Side-chain changes in a nanobody against a phage protein

The target was a phage protein from a Bacteroidota bacterium: MKQITIEKLKPGDQIFAFDWSLQKWIKCKVNQIEKYVITLENIEGNLKGFVFYEMPETLTNPDYYKQAG

The starting nanobody, numbered sequentially along its chain, was: QVQLVESGGGLVQAGGSLKVSCAASGRGFSLYYFAWFRQAPGKEREFVSGIDYRGDTHYADSVKGRFTISRDNTKNTVSLQMDSLKPEDTAVYYCAASLHRTLREYRESLFDYWGQGTQVTVSS

This is the structural model for those sequences.
């Protein structure tokens, strides 16, 4: 389990986002990468298909986001 | 998409209390950042309070200590308890939701969904 490196991230990549309500890691897909915002989409679970935004600095926080191995 | 409907507004005496609520329908309630904004006549809409998906809360300086935001992920509601109300708190209060799960600045442009507003009037 690895901390995300923004410079290596590309659209289509799959990462894990921590769902605070469920207390679980949920797989999501990177849809778009912009200078100040990253667009993500849940690809599993009850909220499959839900699109949300994240700031790059939060994406590098391993408490909230990580890559597979 | 989420639809937001505010309720609980009304007329209250200065020094009194009022609770406004926001019912959210649609998917993903647990993942939104929710905020209350307000707009007094002739003024720009301003941030009042926000709560992120983890439950961390934020307040404008003018309401800190008097207002309390909360969310209920079971009932899909966001509430704003307003105590020690002043005539300056008179405004239309809007519920808003952002697809940013957390925020560090609270500009209107960062909020994707808005309710129609509920009037709060504080008389002296």
């Amino acid at each position: 389990m690895k901390q995300i490196t923004i410079e290596k991230l590309k659209p289509g990549d799959q990462i894990f986002a921590f769902d605070w309500s469920l207390q679980k890691w949920i797989k999501c897909k990177v849809n778009q990468i912009e200078k100040y915002v990253i667009t993500l989409e849940n690809i599993e679970g009850n909220l499959k298909g839900f699109v949300f935004y994240e700031m790059p600095e939060t994406l590098t926080n391993p408490d909230y986001y990580k890559q597979a191995g | 998409q989420v639809q937001l409907v505010e309720s609980g507004g009304g007329l209250v005496q200065a020094g009194g209390s009022l609770k406004v609520s926001c019912a959210a329908s649609g998917r993903g309630f647990s993942l939104y950042y929710f905020a209350w904004f307000r707009q007094a006549p002739g003024k720009e809409r301003e941030f009042v309070s926000g709560i992120d998906y983890r439950g961390d809360t934020h307040y404008a300086d003018s309401v800190k200590g008097r207002f309390t935001i909360s969310r209920d992920n079971t009932k899909n509601t966001v509430s704003l308890q307003m105590d020690s109300l002043k005539p300056e708190d008179t405004a239309v209060y809007y519920c808003a939701a952002s697809l940013h799960r957390t925020l560090r600045e609270y500009r209107e442009s960062l909020f994707d969904y808005w309710g129609q507003g509920t009037q709060v009037t504080v008389s002296s």

All structures and binding outcomes here were predicted by computer, and none was measured.

Round 1. The G28A change added a methyl group to the binder's CDR1, where Gly28 had only grazed target Leu47 and Phe50. Upon this change, the complex was predicted to form less readily. Ala28 packed against both residues, so the contacts did not explain the loss; the loop may have needed a backbone shape that favors glycine.

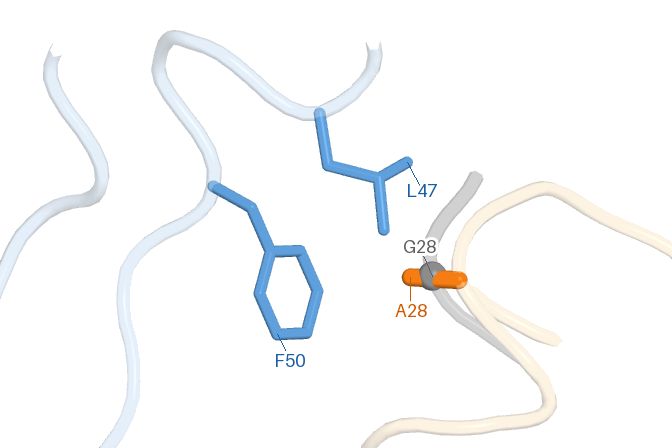
G28A beside target Leu47 and Phe50, with the old side chain gray, the new one orange and target residues blue. Here and below, any dashes link polar atoms that lie close in one sampled model; a bond that most other predictions lack is treated as absent in the text.

Round 2. R27P replaced CDR1 Arg27, which hydrogen-bonded to the backbone of target Asn46 and Lys48 and lay against Leu47. The change decreased the binder's predicted affinity. Pro27 merely brushed Leu47 and Phe50. Proline has no hydrogen-bond donor, and losing the bonds to this target loop was the likely cost.

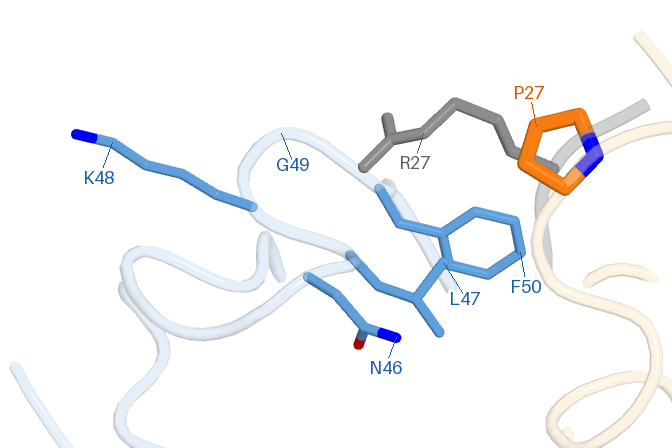
R27P beside the target segment from Asn46 to Phe50.

Round 3. R27K put another positive residue in place of the arginine that bound the backbone of target Asn46 and Lys48. With it in place, the binder was predicted to underperform the best design so far. Lys27 kept the Leu47 packing but made neither hydrogen bond. Charge alone seemed insufficient: arginine's broad guanidinium group can bridge backbone carbonyls that a single amine may not span.

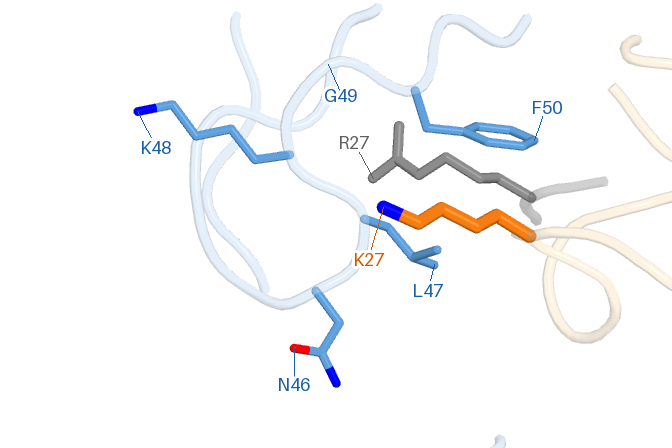
R27K with target Asn46, Leu47 and Lys48.

Round 4. H100V altered CDR3, where His100 packed against target Val37 and Tyr53. The variant was classed as lowering predicted affinity. Val100 retained only the Tyr53 contact, suggesting that it covered this surface less well than the flat imidazole ring.

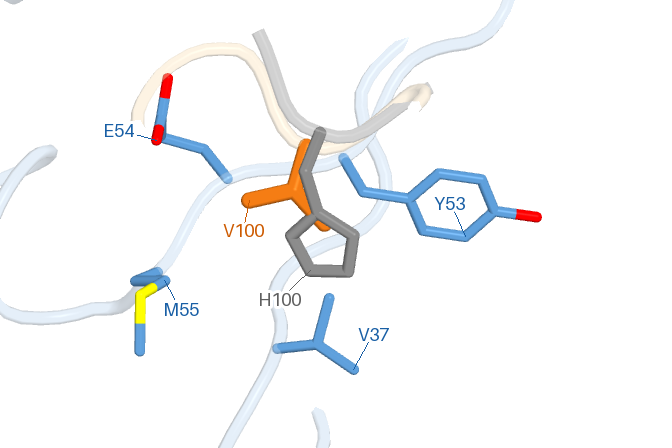
H100V near target Val37 and Tyr53.

Round 5. D112R reversed the charge of CDR3 Asp112, which lay at the fringe of target Tyr53. The complex was then predicted to form less readily. Arg112 was just as marginal a contact, leaving the result unexplained at the interface. Another positive charge might have unsettled a loop already rich in arginine.

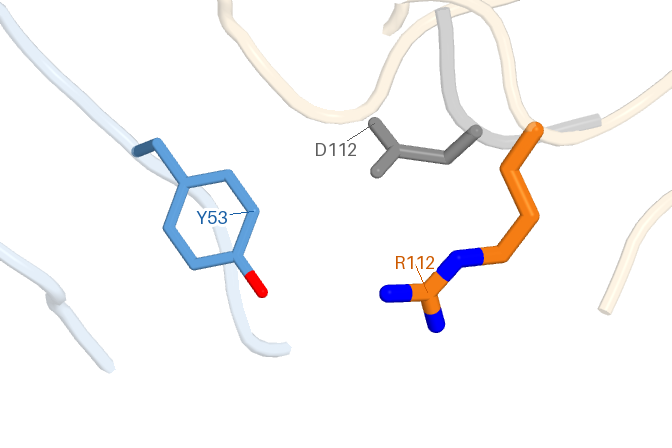
D112R near target Tyr53.

Round 6. H100L substituted leucine for the histidine resting on target Val37 and Tyr53. This change reduced the binder's computed affinity. Leu100 packed against Tyr53 and Glu54 but, like valine, lost Val37. The two results suggested that ring shape or polarity mattered more here than hydrophobicity.

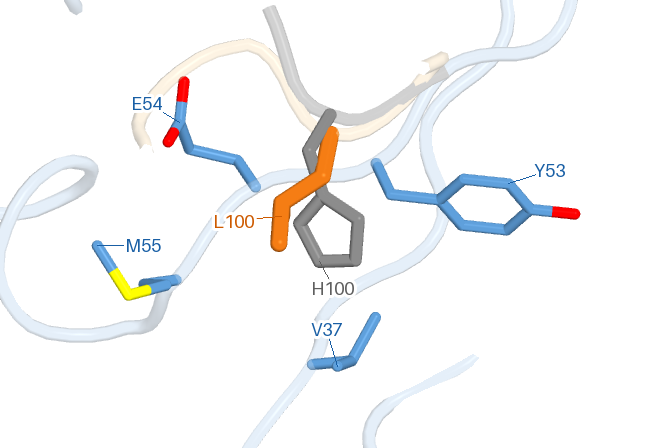
H100L among target Val37, Tyr53 and Glu54.

Round 7. L31Y enlarged CDR1 Leu31, which sat against target Leu47 and Phe50. With tyrosine in place, the binder was predicted to outperform the best design so far, and the change was carried forward. Tyr31 kept both contacts, added packing on Asp19 and Phe52, and hydrogen-bonded to Asp19 and Asn42. Tyrosine probably suited this mixed site because its ring could cover the hydrophobic patch while its hydroxyl reached the polar edge.

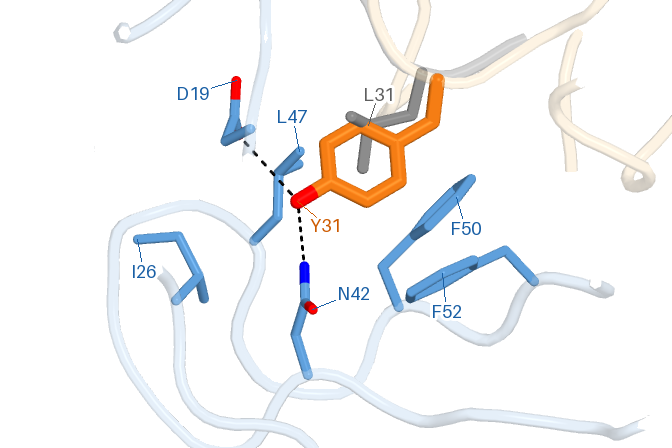
L31Y among target Asp19, Asn42, Leu47, Phe50 and Phe52.

Round 8. T102I replaced CDR3 Thr102, which made only glancing contact with target Glu54, Met55 and Thr58. The variant was rated affinity-enhancing in the prediction and was retained. Ile102 packed against Met55 and Thr58, plausibly because it offered more nonpolar surface.

The interface also shifted elsewhere. Binder Arg27 reached target Phe50, while binder Ser30 and Tyr53 gained hydrogen bonds to target Asp19 and Glu54, respectively. Binder Tyr53 and Arg54 left target Trp20, and Arg54 lost its bond to target Tyr64. The benefit therefore may not have been purely local.

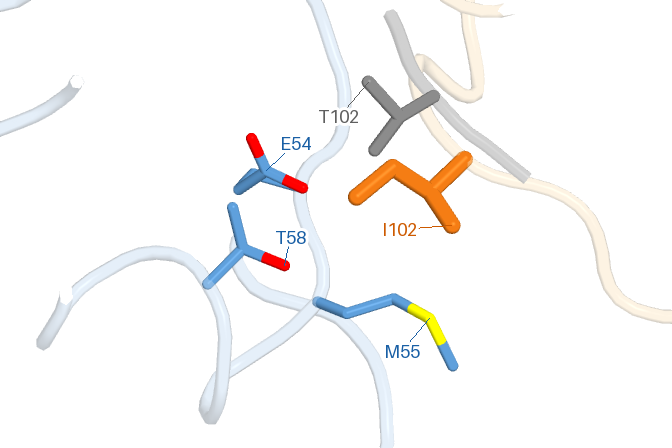
T102I beside target Glu54, Met55 and Thr58.

Round 9. R101I removed CDR3 Arg101, which packed on target Phe52, hydrogen-bonded to Tyr65 and paired backbone to backbone with target Tyr53. Upon this change, the complex was predicted to form far less readily. Ile101 lay instead against target Val37, Tyr53, Glu54 and Met55, while binder Ser30 and Tyr31 lost contacts with target Asp19 and Asn42, respectively. Arginine's long stem and polar tip had probably anchored the loop in a way that the new packing could not replace.

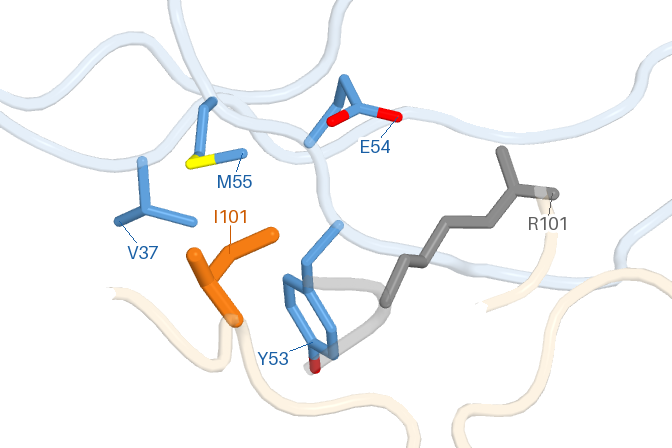
R101I with target Val37, Tyr53, Glu54 and Met55, the old binder laid onto the new pose.

Round 10. R104M neutralized CDR3 Arg104, which packed against target Met55 and formed a salt bridge with Glu57. The change left predicted affinity about the same and was not kept. Met104 preserved only the packing. Binder Tyr53 and Arg54 returned to target Trp20, while the contacts that binder Arg27, Ser30 and Tyr53 had gained in round 8 disappeared. The salt bridge seemed either to contribute little or to be offset by this rearrangement.

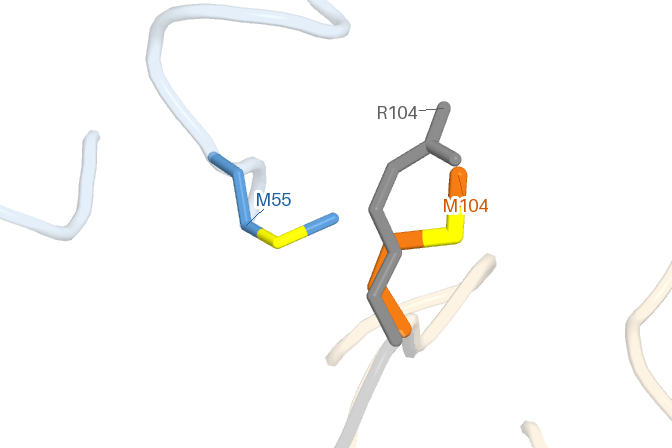
R104M beside target Met55, the old binder laid onto the new pose.

Round 11. R104H placed a shorter side chain at the same position, where arginine met target Met55 and Glu57. The binder was predicted to roughly match the best design so far, which was left unchanged. His104 made no stable target contact, and the interface rearranged as it had with methionine. Even the Met55 packing thus appeared dispensable.

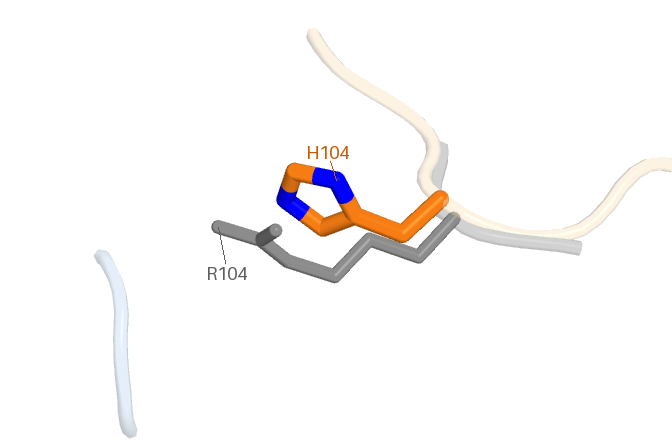
R104H, with the old binder laid onto the new pose and no target residue close enough to be drawn.

Round 12. S30G removed the side chain of CDR1 Ser30, which hydrogen-bonded to target Asp19. The variant was predicted to be affinity-lowering. Gly30 only skimmed target Ser21; binder Arg27 also lost target Phe50, and binder Asn73 lost a backbone hydrogen bond involving Ser21. Because the Asp19 bond had vanished without penalty in rounds 10 and 11, added loop flexibility may have mattered more than that bond.

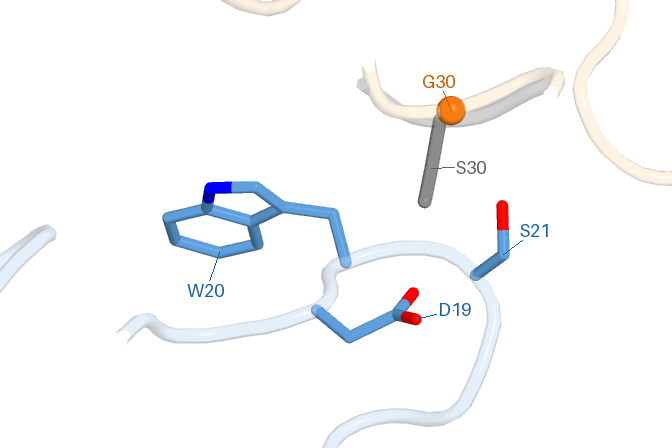
S30G near target Asp19, Trp20 and Ser21.

Round 13. L99I exchanged CDR3 Leu99 for its isomer. The leucine packed against target Phe50 and Tyr53 and shared a backbone hydrogen bond with the latter. After the change, the complex was predicted to form much less readily. Ile99 kept both interactions with target Tyr53 but lost Phe50, as did binder Arg27. Branching closer to the backbone probably prevented isoleucine from fitting against both aromatic rings.

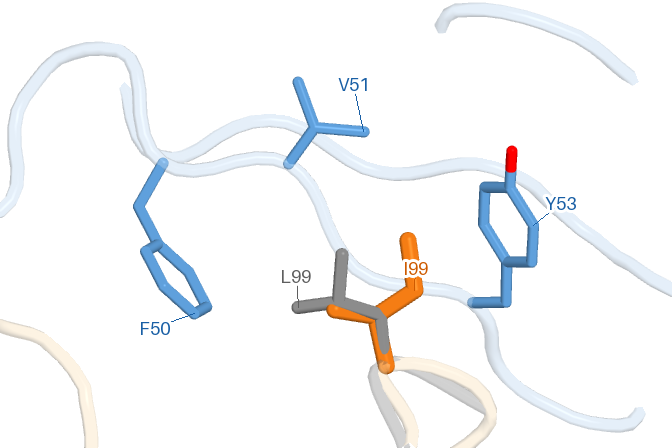
L99I beside target Phe50, Val51 and Tyr53.

Round 14. R27P was tried again, now alongside Tyr31 and Ile102. Here binder Arg27 bonded to the backbone of target Asn46 and Lys48 and packed on Leu47 and Phe50. The change decreased predicted affinity. Pro27 again made only faint contact with Leu47 and Phe50, and binder Ser30 and Tyr53 lost their bonds to target Asp19 and Glu54. The gains elsewhere had apparently not made arginine's hydrogen bonds redundant.

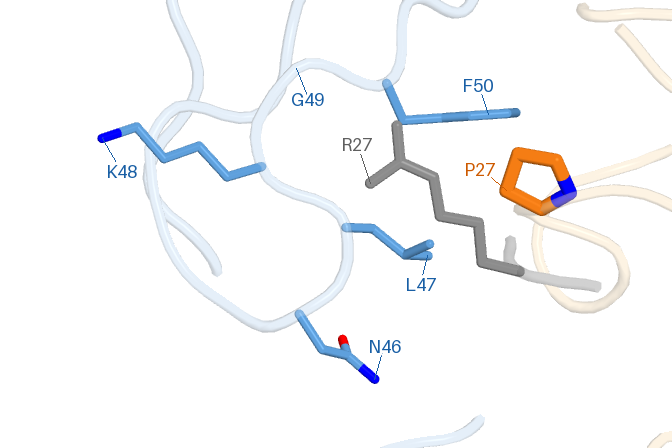
R27P with target Asn46, Leu47, Lys48 and Phe50.

Round 15. Y53F removed the hydroxyl from the binder's CDR2 Tyr53, which hydrogen-bonded to target Glu54 and packed on Glu54 and Tyr64. With phenylalanine in place, the binder was predicted to perform about as well as the best design so far, and the change was not adopted. Phe53 packed on target Trp20 and Tyr64. Binder Arg54 regained Trp20 and its bond to Tyr64, and binder Arg101 bonded to the backbone of target Phe18. These gains may have balanced the loss of the Glu54 bond and of contacts from binder Arg27, Ser30 and Asn73.

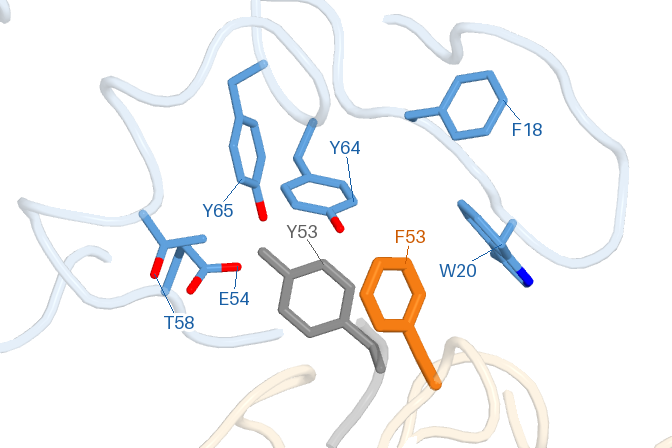
Y53F among target Phe18, Trp20, Glu54 and Tyr64.

Round 16. Y53T replaced the same binder tyrosine, still lying against target Glu54 and Tyr64, with a small polar residue. The variant was classed as enhancing predicted affinity and was kept. Thr53 packed only on target Trp20. The gains and losses elsewhere matched those with phenylalanine, so they did not explain the different outcome. A smaller side chain may have let the neighboring loops settle more comfortably around Trp20.

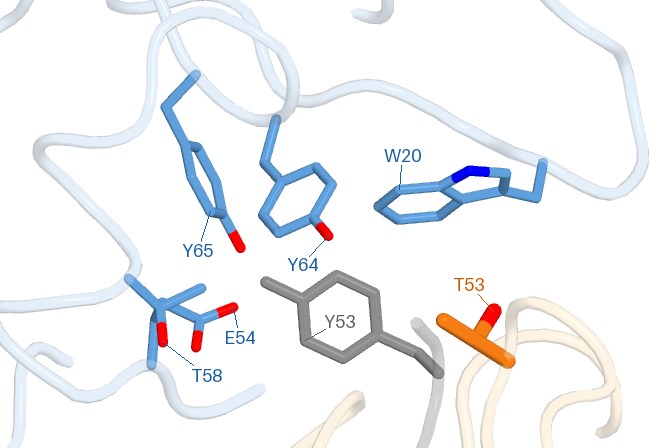
Y53T near target Trp20, Glu54 and Tyr64.

The best design overall combined L31Y, T102I and Y53T. It was predicted to bind far better than the starting nanobody, with a confidently modelled interface: QVQLVESGGGLVQAGGSLKVSCAASGRGFSYYYFAWFRQAPGKEREFVSGIDTRGDTHYADSVKGRFTISRDNTKNTVSLQMDSLKPEDTAVYYCAASLHRILREYRESLFDYWGQGTQVTVSS

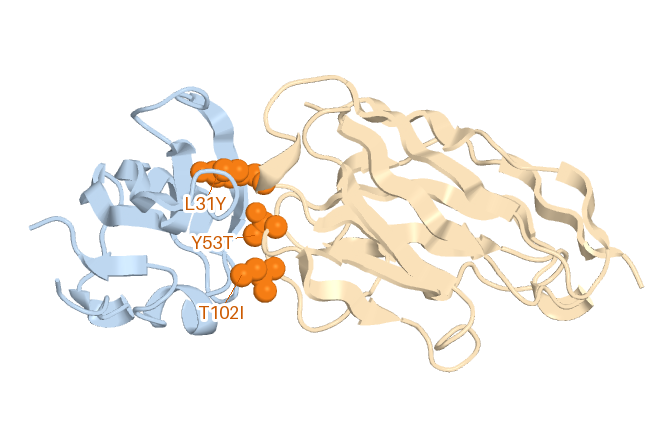
The whole final complex, with the target pale blue, the binder pale orange and the changed side chains as orange spheres.

The predictions favored a binder that covered the target's aromatic surface while satisfying the polar groups around it. In CDR1, this meant arginine at 27 for the backbone of target Asn46 and Lys48, and tyrosine at 31 to join the Leu47, Phe50 and Phe52 patch to Asp19 and Asn42. In CDR3, it meant leucine at 99 against target Phe50 and Tyr53, histidine at 100 against Val37 and Tyr53, and arginine at 101 reaching Phe18, Phe52 and Tyr65. Nonpolar isoleucine was preferred at 102, though its partners had shifted to target Trp20 and Tyr64 in the final model. In CDR2, small threonine was favored at 53, beside target Trp20, while CDR3 position 104 tolerated both replacements tried.

The predictions argued most strongly against isoleucine at binder positions 99 and 101. They also disfavored proline or lysine at 27, alanine at 28, glycine at 30, valine or leucine at 100, and arginine at 112. Throughout, side-chain shape and well-placed hydrogen bonds appeared to matter more than simply preserving charge or adding hydrophobic contact.